# Designing a minibinder against anaerobic ribonucleoside-triphosphate reductase activating protein

The binder covers a surface where the target's strands meet a helix and neighbouring loops, mixing hydrophobic side chains with polar groups and exposed backbone. The target is a bacterial anaerobic ribonucleoside-triphosphate reductase activating protein, possibly one domain of it, and the binder is a helical protein of 67 residues. All structures and binding outcomes here are computed predictions, not measurements.

Target sequence: MVLHYSHEQIVWQEVPGETSLAYTISGCPVGCKGCHSVDTWPKGSGQALTQDYLLARLMLYQDLISCVLFLGGEWQPHALLPLLRLAKEKGLKTCLYTGLDTVSGELQAELDYLKTGPWIAALGGLDSPNTNQRFVHLASGACLNQHFWRAP

Starting binder: QDRRDQILMLQIIQYFAESKRVRRALEEYKGDPKKFLEAVFKVLSDEELEELEEYLKENEEFRARLR

This is the structural model for those sequences.
């Protein structure tokens, strides 16, 4: 089984302190409405994100990025774990955005950063002080939510 | 300015990853975003520049929803 992604982009604020290559993973079992609805629709939609494909993309950005961000994908850990390990092997930090309150210890062992919490429109996202979401640096246990509130 | 140039360089690499012209500029100017951008903007057509602008706008809208 292989992950598929609907969107690849460079982001620089979504993992504080990192310049990240971000993948929005298709096939979310919750079917998030209001964001990426077309792109997260059916399982298997989007482009295949194989280890070979990811490696080629990472080599394009060698020494130019510091992190790989996965938005989703925790529902297929046997496909996600090898991608996290590949990024770490290439010297990059890893981050996962999930709508769950927690993920397995096996996944956490391969992550430098983790954002948890479902999207609740009334509470807003990480840029809201009232959000239910938490962004954590896992090795230290530090909550980094405050970094999303600071506007330049 | 260097940060904006670096980010734009990365976005161009992502959108134009299959372009030989962009790949050549990357190989030559990888460590110098300003020179990379100067080289790329000399070789992109007006149509390609319009495509890039549309791509950057779409990405910013998409990024705003990531939190």
């Amino acid at each position: 089984m292989v992950l598929h992604y609907s969107h690849e982009q460079i982001v620089w604020q979504e993992v504080p302190g990192e310049t990240s290559l971000a993948y929005t993973i298709s096939g979310c079992p919750v079917g998030c409405k209001g964001c990426h609805s077309v792109d997260t629709w059916p399982k298997g939609s989007g482009q295949a994100l194989t280890q070979d494909y990811l490696l080629a993309r990472l080599m394009l950005y060698q020494d130019l990025i510091s992190c790989v961000l996965f938005l989703g994908g925790e529902w297929q850990p046997h496909a996600l774990l090898p991608l996290l390990r590949l990024a770490k092997e290439k010297g990059l930090k890893t981050c996962l955005y999930t709508g769950l309150d927690t993920v397995s210890g096996e996944l956490q062992a391969e992550l430098d950063y983790l954002k948890t919490g479902p999207w609740i429109a009334a509470l807003g996202g990480l840029d809201s002080p009232n959000t239910n979401q938490r962004f954590v640096h896992l090795a230290s246990g530090a909550c980094l939510n405050q970094h999303f509130w600071r506007a330049p | 300015q260097d940060r904006r140039d670096q980010i734009l360089m990365l976005q161009i690499i992502q959108y134009f990853a299959e372009s030989k012209r962009v790949r050549r500029a990357l190989e030559e100017y990888k460590g110098d975003p300003k020179k990379f951008l100067e080289a790329v903007f000399k070789v992109l057509s007006d149509e390609e520049l319009e495509e890039l602008e549309e791509y950057l706008k779409e990405n910013e809208e998409f990024r705003a929803r990531l939190r």

Mutations always refer to the binder. Each variant is made from and compared with the working design, the best so far.

## Helix 4, the loop and helix 1

Is predicted binding increased, decreased or unchanged by Phe62→Leu + Arg63→Phe?

Result: Decreased. Originally, binder Phe62 rests against target His7 and Thr24, while binder Arg63 hydrogen-bonds to target Gln13 and forms a salt bridge with target Glu14. Phenylalanine cannot supply those polar links, but the variant cannot be placed reliably, and neither mutation is isolated.

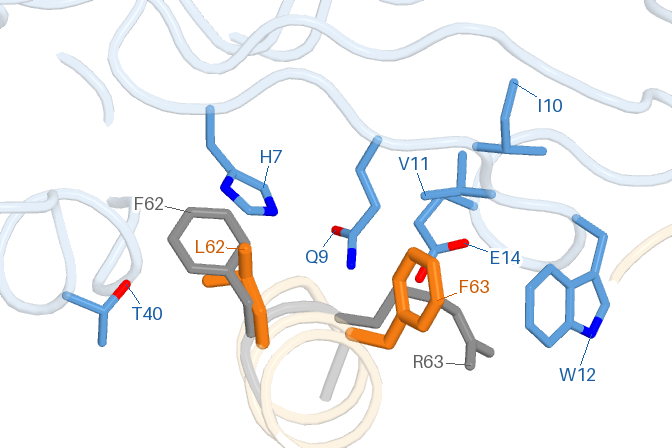
Phe62→Leu + Arg63→Phe, with old side chains gray, new ones orange, and target residues including His7, Trp12 and Glu14 blue. Each close-up shows one of several predicted models, with close polar atoms joined by dashes; the discussion ignores those that don't recur across predictions.

Is the Lys30→Met + Leu66→Arg variant predicted to bind less or more avidly than the working design?

Result: Far less avidly. Binder Lys30 had hydrogen-bonded to the backbone of target Gln62, and binder Leu66 had touched target Glu14 and Leu71. Removing a donor or adding a charge could each hurt, but no dependable arrangement emerges to settle it.

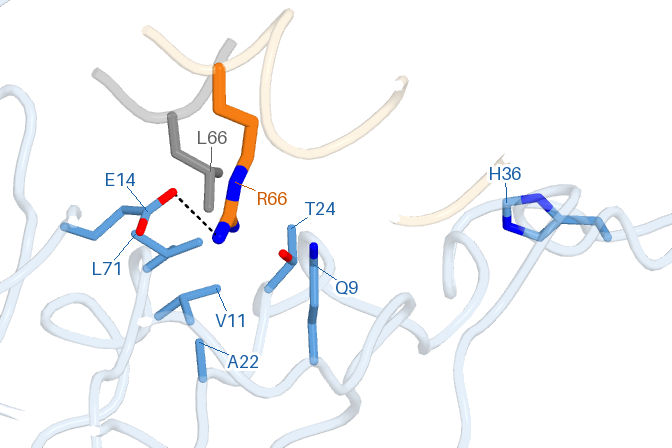
Leu66→Arg near target Val11, Glu14 and Leu71.

Does predicted binding rise after Leu10→Phe?

Result: No, it falls. Binder Leu10, on helix 1, nestles among target Ile10, Tyr61, Leu64 and Ile65. The variant's placement is uncertain; perhaps a rigid ring is too bulky for this hydrophobic patch.

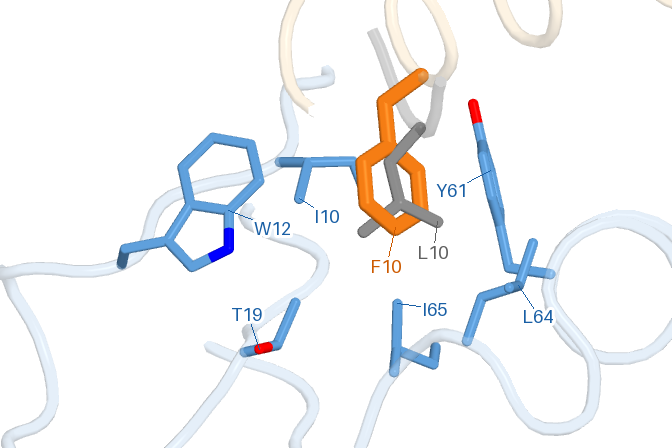
Leu10→Phe near target Ile10, Tyr61, Leu64 and Ile65.

How would you classify predicted binding after Phe62→Asn: increased, decreased or unchanged?

Result: Essentially unchanged, so the starting design stays. Asparagine keeps contact with target His7 and trades target Thr24 for Gln9, while binder Arg63 stops packing against target Glu14. The ring appears dispensable.

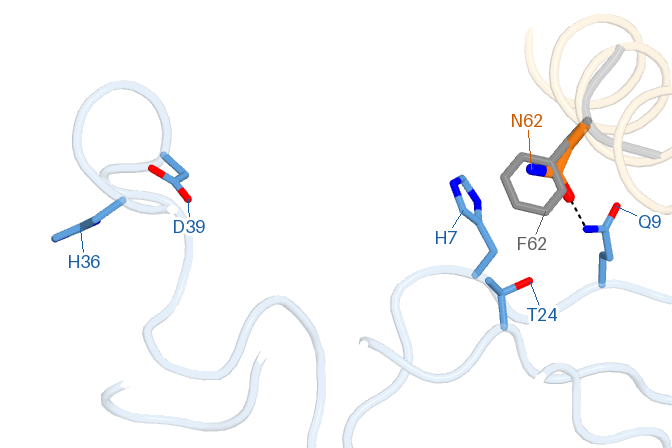
Phe62→Asn beside target His7, Gln9 and Thr24.

Would you expect Gln6→His + Phe62→Arg to bind less or more avidly?

Result: More avidly in the prediction, and both mutations enter the working design. Where glutamine only grazed target Leu64, histidine lies against it and hydrogen-bonds to its backbone. Arginine adds a hydrogen bond to target His7 and a salt bridge with target Asp39. Binder Arg3 and Gln11 also reach target Trp12. Either mutation, or both, could explain the gain.

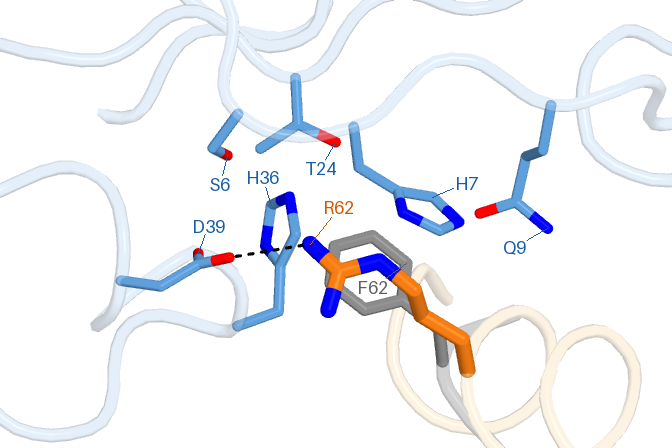
Phe62→Arg beside target His7 and Asp39.

Does computed binding rise after Met9→Phe + Arg65→Met?

Result: No, it falls steeply. Phenylalanine keeps methionine's contact with target Leu64, and binder Met65 settles against target His36, which arginine only brushed. However, binder His6 and Gln11 lose their packing on target Leu64 and Trp12, respectively. The ring may disturb helix 1, though the mutations' effects cannot be separated.

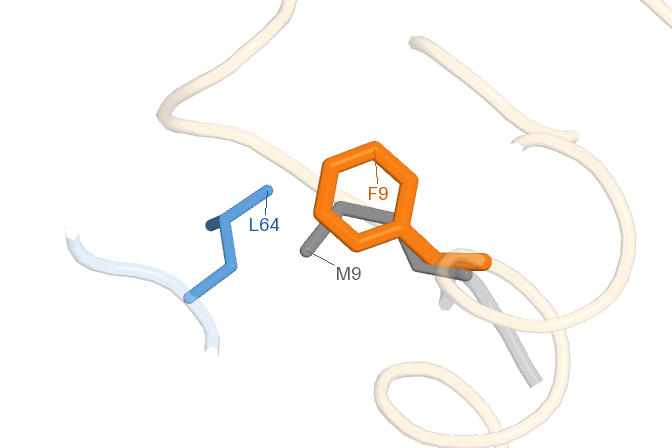
Met9→Phe beside target Leu64.

## The loop at binder position 30

Does Lys30→Arg leave predicted binding increased, decreased or unchanged?

Result: Increased, and the mutation is carried forward. Arginine retains lysine's hydrogen bond to the backbone of target Gln62 and its contact with target Leu64, and also bonds to the backbone of target Leu60. Its broad guanidinium group probably bridges carbonyls at the end of the target helix better than lysine's amine.

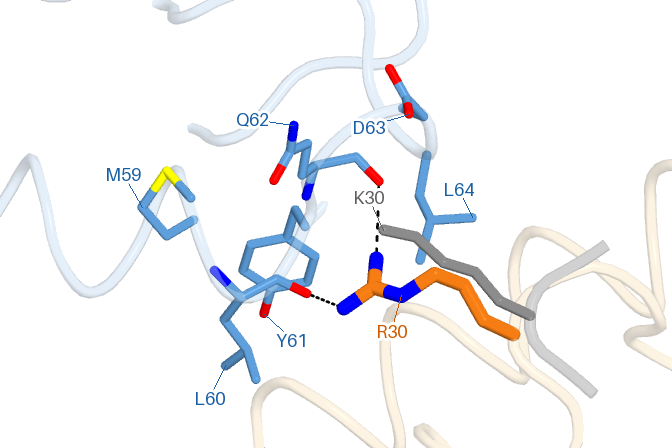
Lys30→Arg near target Leu60, Gln62 and Leu64.

Is the Arg30→Gln variant modelled as binding less or more avidly?

Result: Far less avidly. Arginine's bonds to the target backbone disappear, and the shorter, neutral glutamine finds no lasting contact, apparently lacking the reach. Binder Gln14 also loses its packing against target Glu8 and Tyr61.

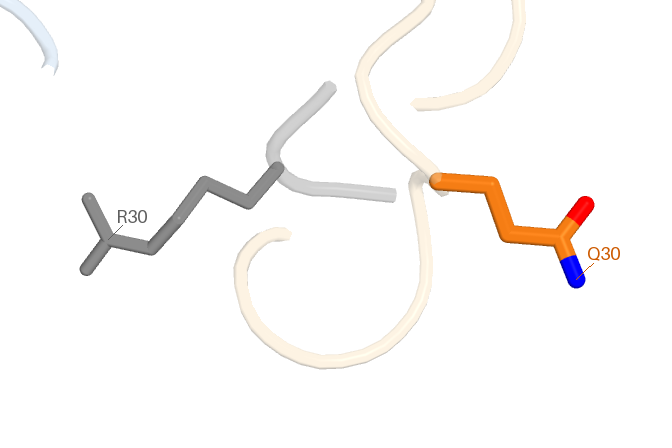
Arg30→Gln, with the old binder laid onto the new pose and no target residue close enough to draw.

## Helix 4 and the target strands

Does predicted binding rise after Leu66→Ala?

Result: No, it falls sharply. Leucine lies against target Glu14 and Leu71, whereas alanine holds no steady contact. A methyl group seems too small to cover this surface, and new packing between binder Arg63 and target Gln9 does not compensate.

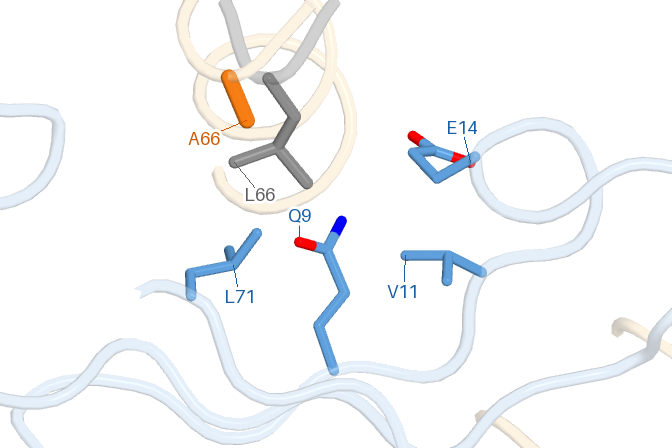
Leu66→Ala near target Glu14 and Leu71.

Is computed binding increased, decreased or unchanged by Arg62→Leu?

Result: Decreased. Leucine still touches target His7 but cannot replace arginine's hydrogen bond to it. Binder Asn59 loses its own bond to that histidine, and binder Gln11 and Gln14 lose packing too. A purely hydrophobic side chain seems to suit this polar neighbourhood less well.

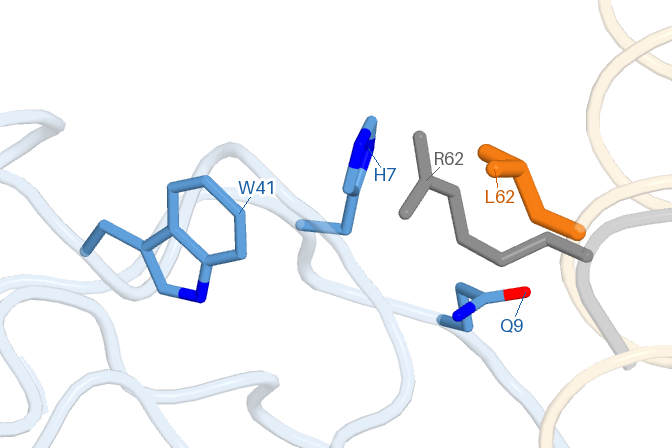
Arg62→Leu beside target His7, Gln9 and Trp41.

Is the Arg62→Tyr variant predicted to bind less or more avidly?

Result: Less avidly. Tyrosine contacts target His7 and Thr24, hydrogen-bonding to the threonine instead of the histidine, and binder Gln14 loses packing against target Tyr61. Simply offering a hydrogen bond appears insufficient; arginine's charge or flexibility may matter.

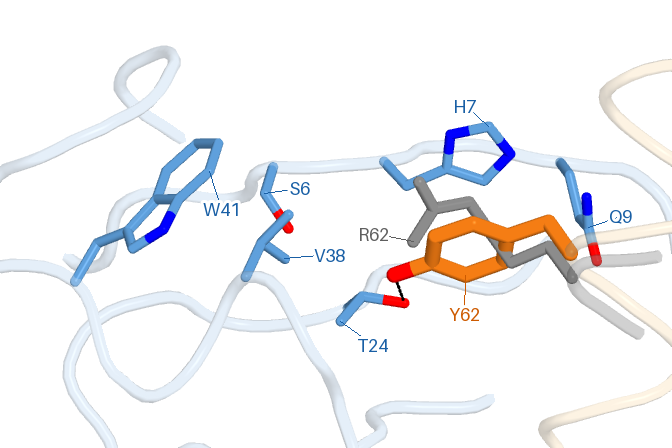
Arg62→Tyr beside target His7, Thr24 and Trp41.

## The hydrophobic patch and its polar neighbours

Does predicted binding rise when Leu10→Phe is made in the current working design?

Result: No, it falls a long way. Leucine's fit among target Ile10, Tyr61, Leu64 and Ile65 again gives way to an uncertain placement. Improvements elsewhere do not rescue the ring, which supports a local limit on size or shape.

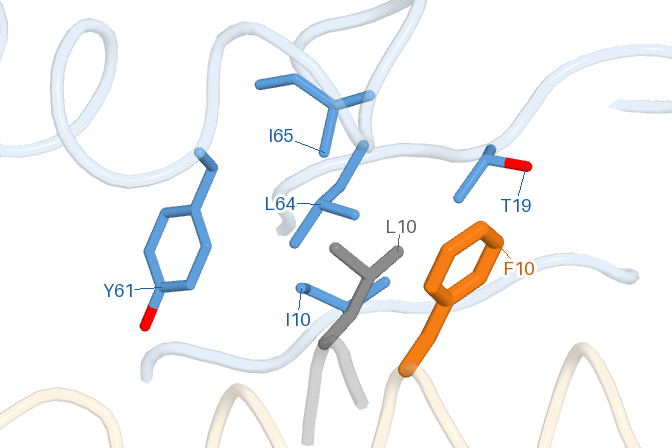
Leu10→Phe near target Ile10, Thr19, Tyr61 and Leu64.

How would you classify modelled binding after Ile13→Phe: increased, decreased or unchanged?

Result: Greatly decreased. On helix 1, phenylalanine keeps isoleucine's contact with target Leu60 but exchanges target Tyr61 for Leu64. Binder Asn59 loses its bond to target His7, although binder Gln14 gains contacts and binder Glu18 forms a salt bridge with target Arg57. The ring may shift the binder into a poorer overall fit.

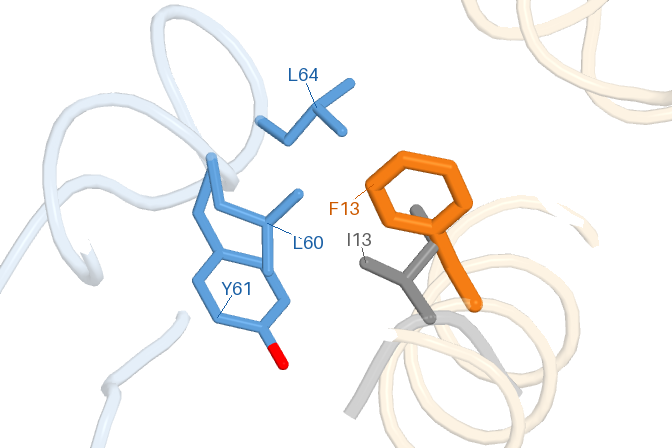
Ile13→Phe beside target Leu60, Tyr61 and Leu64.

Would you expect the Asn59→Ser variant to bind less or more avidly?

Result: About equally avidly in the prediction, so asparagine stays. This helix 4 position keeps its backbone hydrogen bond to target Gln9, while its side chain switches from bonding target His7 to Gln9, apparently an even trade.

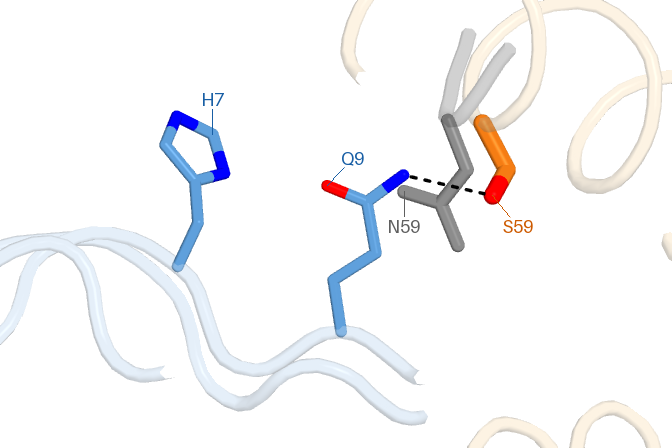
Asn59→Ser beside target His7 and Gln9.

Does computed binding rise after Ile7→Gln + Arg30→Phe?

Result: No, it falls heavily. Glutamine preserves isoleucine's contact with target Trp12 and adds a hydrogen bond. Phenylalanine touches target Asp63 and Leu64 but forfeits arginine's backbone bonds. Despite some new contacts elsewhere, binder Arg63 loses its polar links to target Gln13 and Glu14. Arg30→Gln suggests that losing arginine contributes, but the share of Ile7→Gln is unknown.

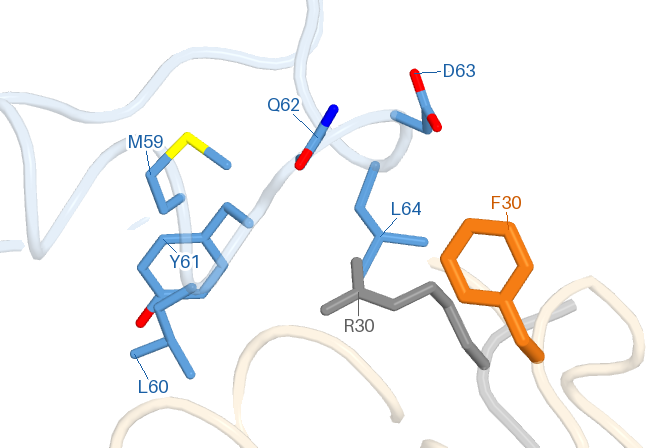
Arg30→Phe near target Leu60, Gln62, Asp63 and Leu64.

Is predicted binding increased, decreased or unchanged by Gln14→Asn?

Result: Increased, and the mutation joins the working design. This helix 1 residue keeps its side-chain bond to target Glu8 and its backbone bond to target Tyr61, and gains a side-chain bond to that tyrosine. It gives up packing on both and a bond to the glutamate's backbone. The shorter amide may fit well enough to outweigh these losses and a potentially repulsive approach of binder Arg23 to target Arg57.

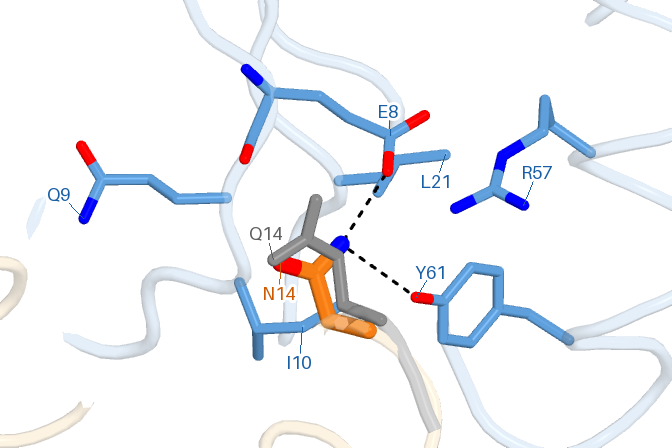
Gln14→Asn near target Glu8, Arg57 and Tyr61.

Is the Arg63→Tyr variant predicted to bind less or more avidly?

Result: Far less avidly. Tyrosine keeps contact with target Val11, hydrogen-bonds to target Gln9 and touches target Leu71, but abandons arginine's hold on target Trp12, Gln13 and Glu14. Losing that link between helix 4 and the target loop, including the salt bridge, probably explains the drop.

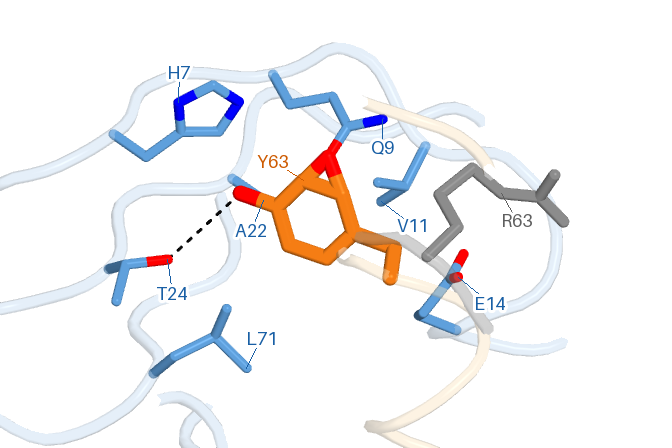
Arg63→Tyr near target Gln9, Val11, Glu14 and Leu71.

## The whole interface

The best design carries Gln6→His + Gln14→Asn + Lys30→Arg + Phe62→Arg. Its interface is modelled confidently, and it is predicted to bind far better than the starting design.

Final binder: QDRRDHILMLQIINYFAESKRVRRALEEYRGDPKKFLEAVFKVLSDEELEELEEYLKENEERRARLR

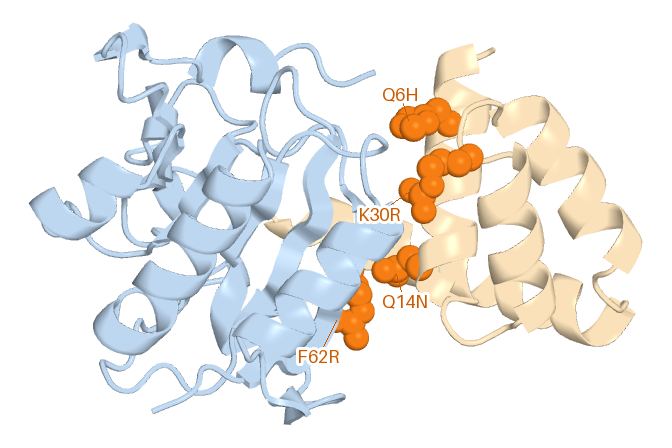
The final complex, with target pale blue, binder pale orange, and side chains that differ from the start as orange spheres.

On binder helix 1, the predictions favor aliphatic Leu10 and Ile13 against the hydrophobic patch around target Tyr61, and a short amide at position 14 linking target Glu8 and Tyr61. Binder His6 bonds to the backbone of target Leu64, though its benefit is never isolated. In the binder loop, they favor Arg30 reaching the backbone of target Leu60 and Gln62.

On binder helix 4, they favor arginine at 62 beside target His7, arginine at 63 paired with target Glu14, and leucine at 66 covering target Leu71. The salt bridge from binder Arg62 to target Asp39 does not persist, so it is a doubtful explanation for that preference. Binder position 59 accepts asparagine or serine. The predictions argue against phenylalanine at binder positions 10 and 13, trimming position 66 to alanine, and replacing the arginines at 30, 62 and 63 with neutral side chains.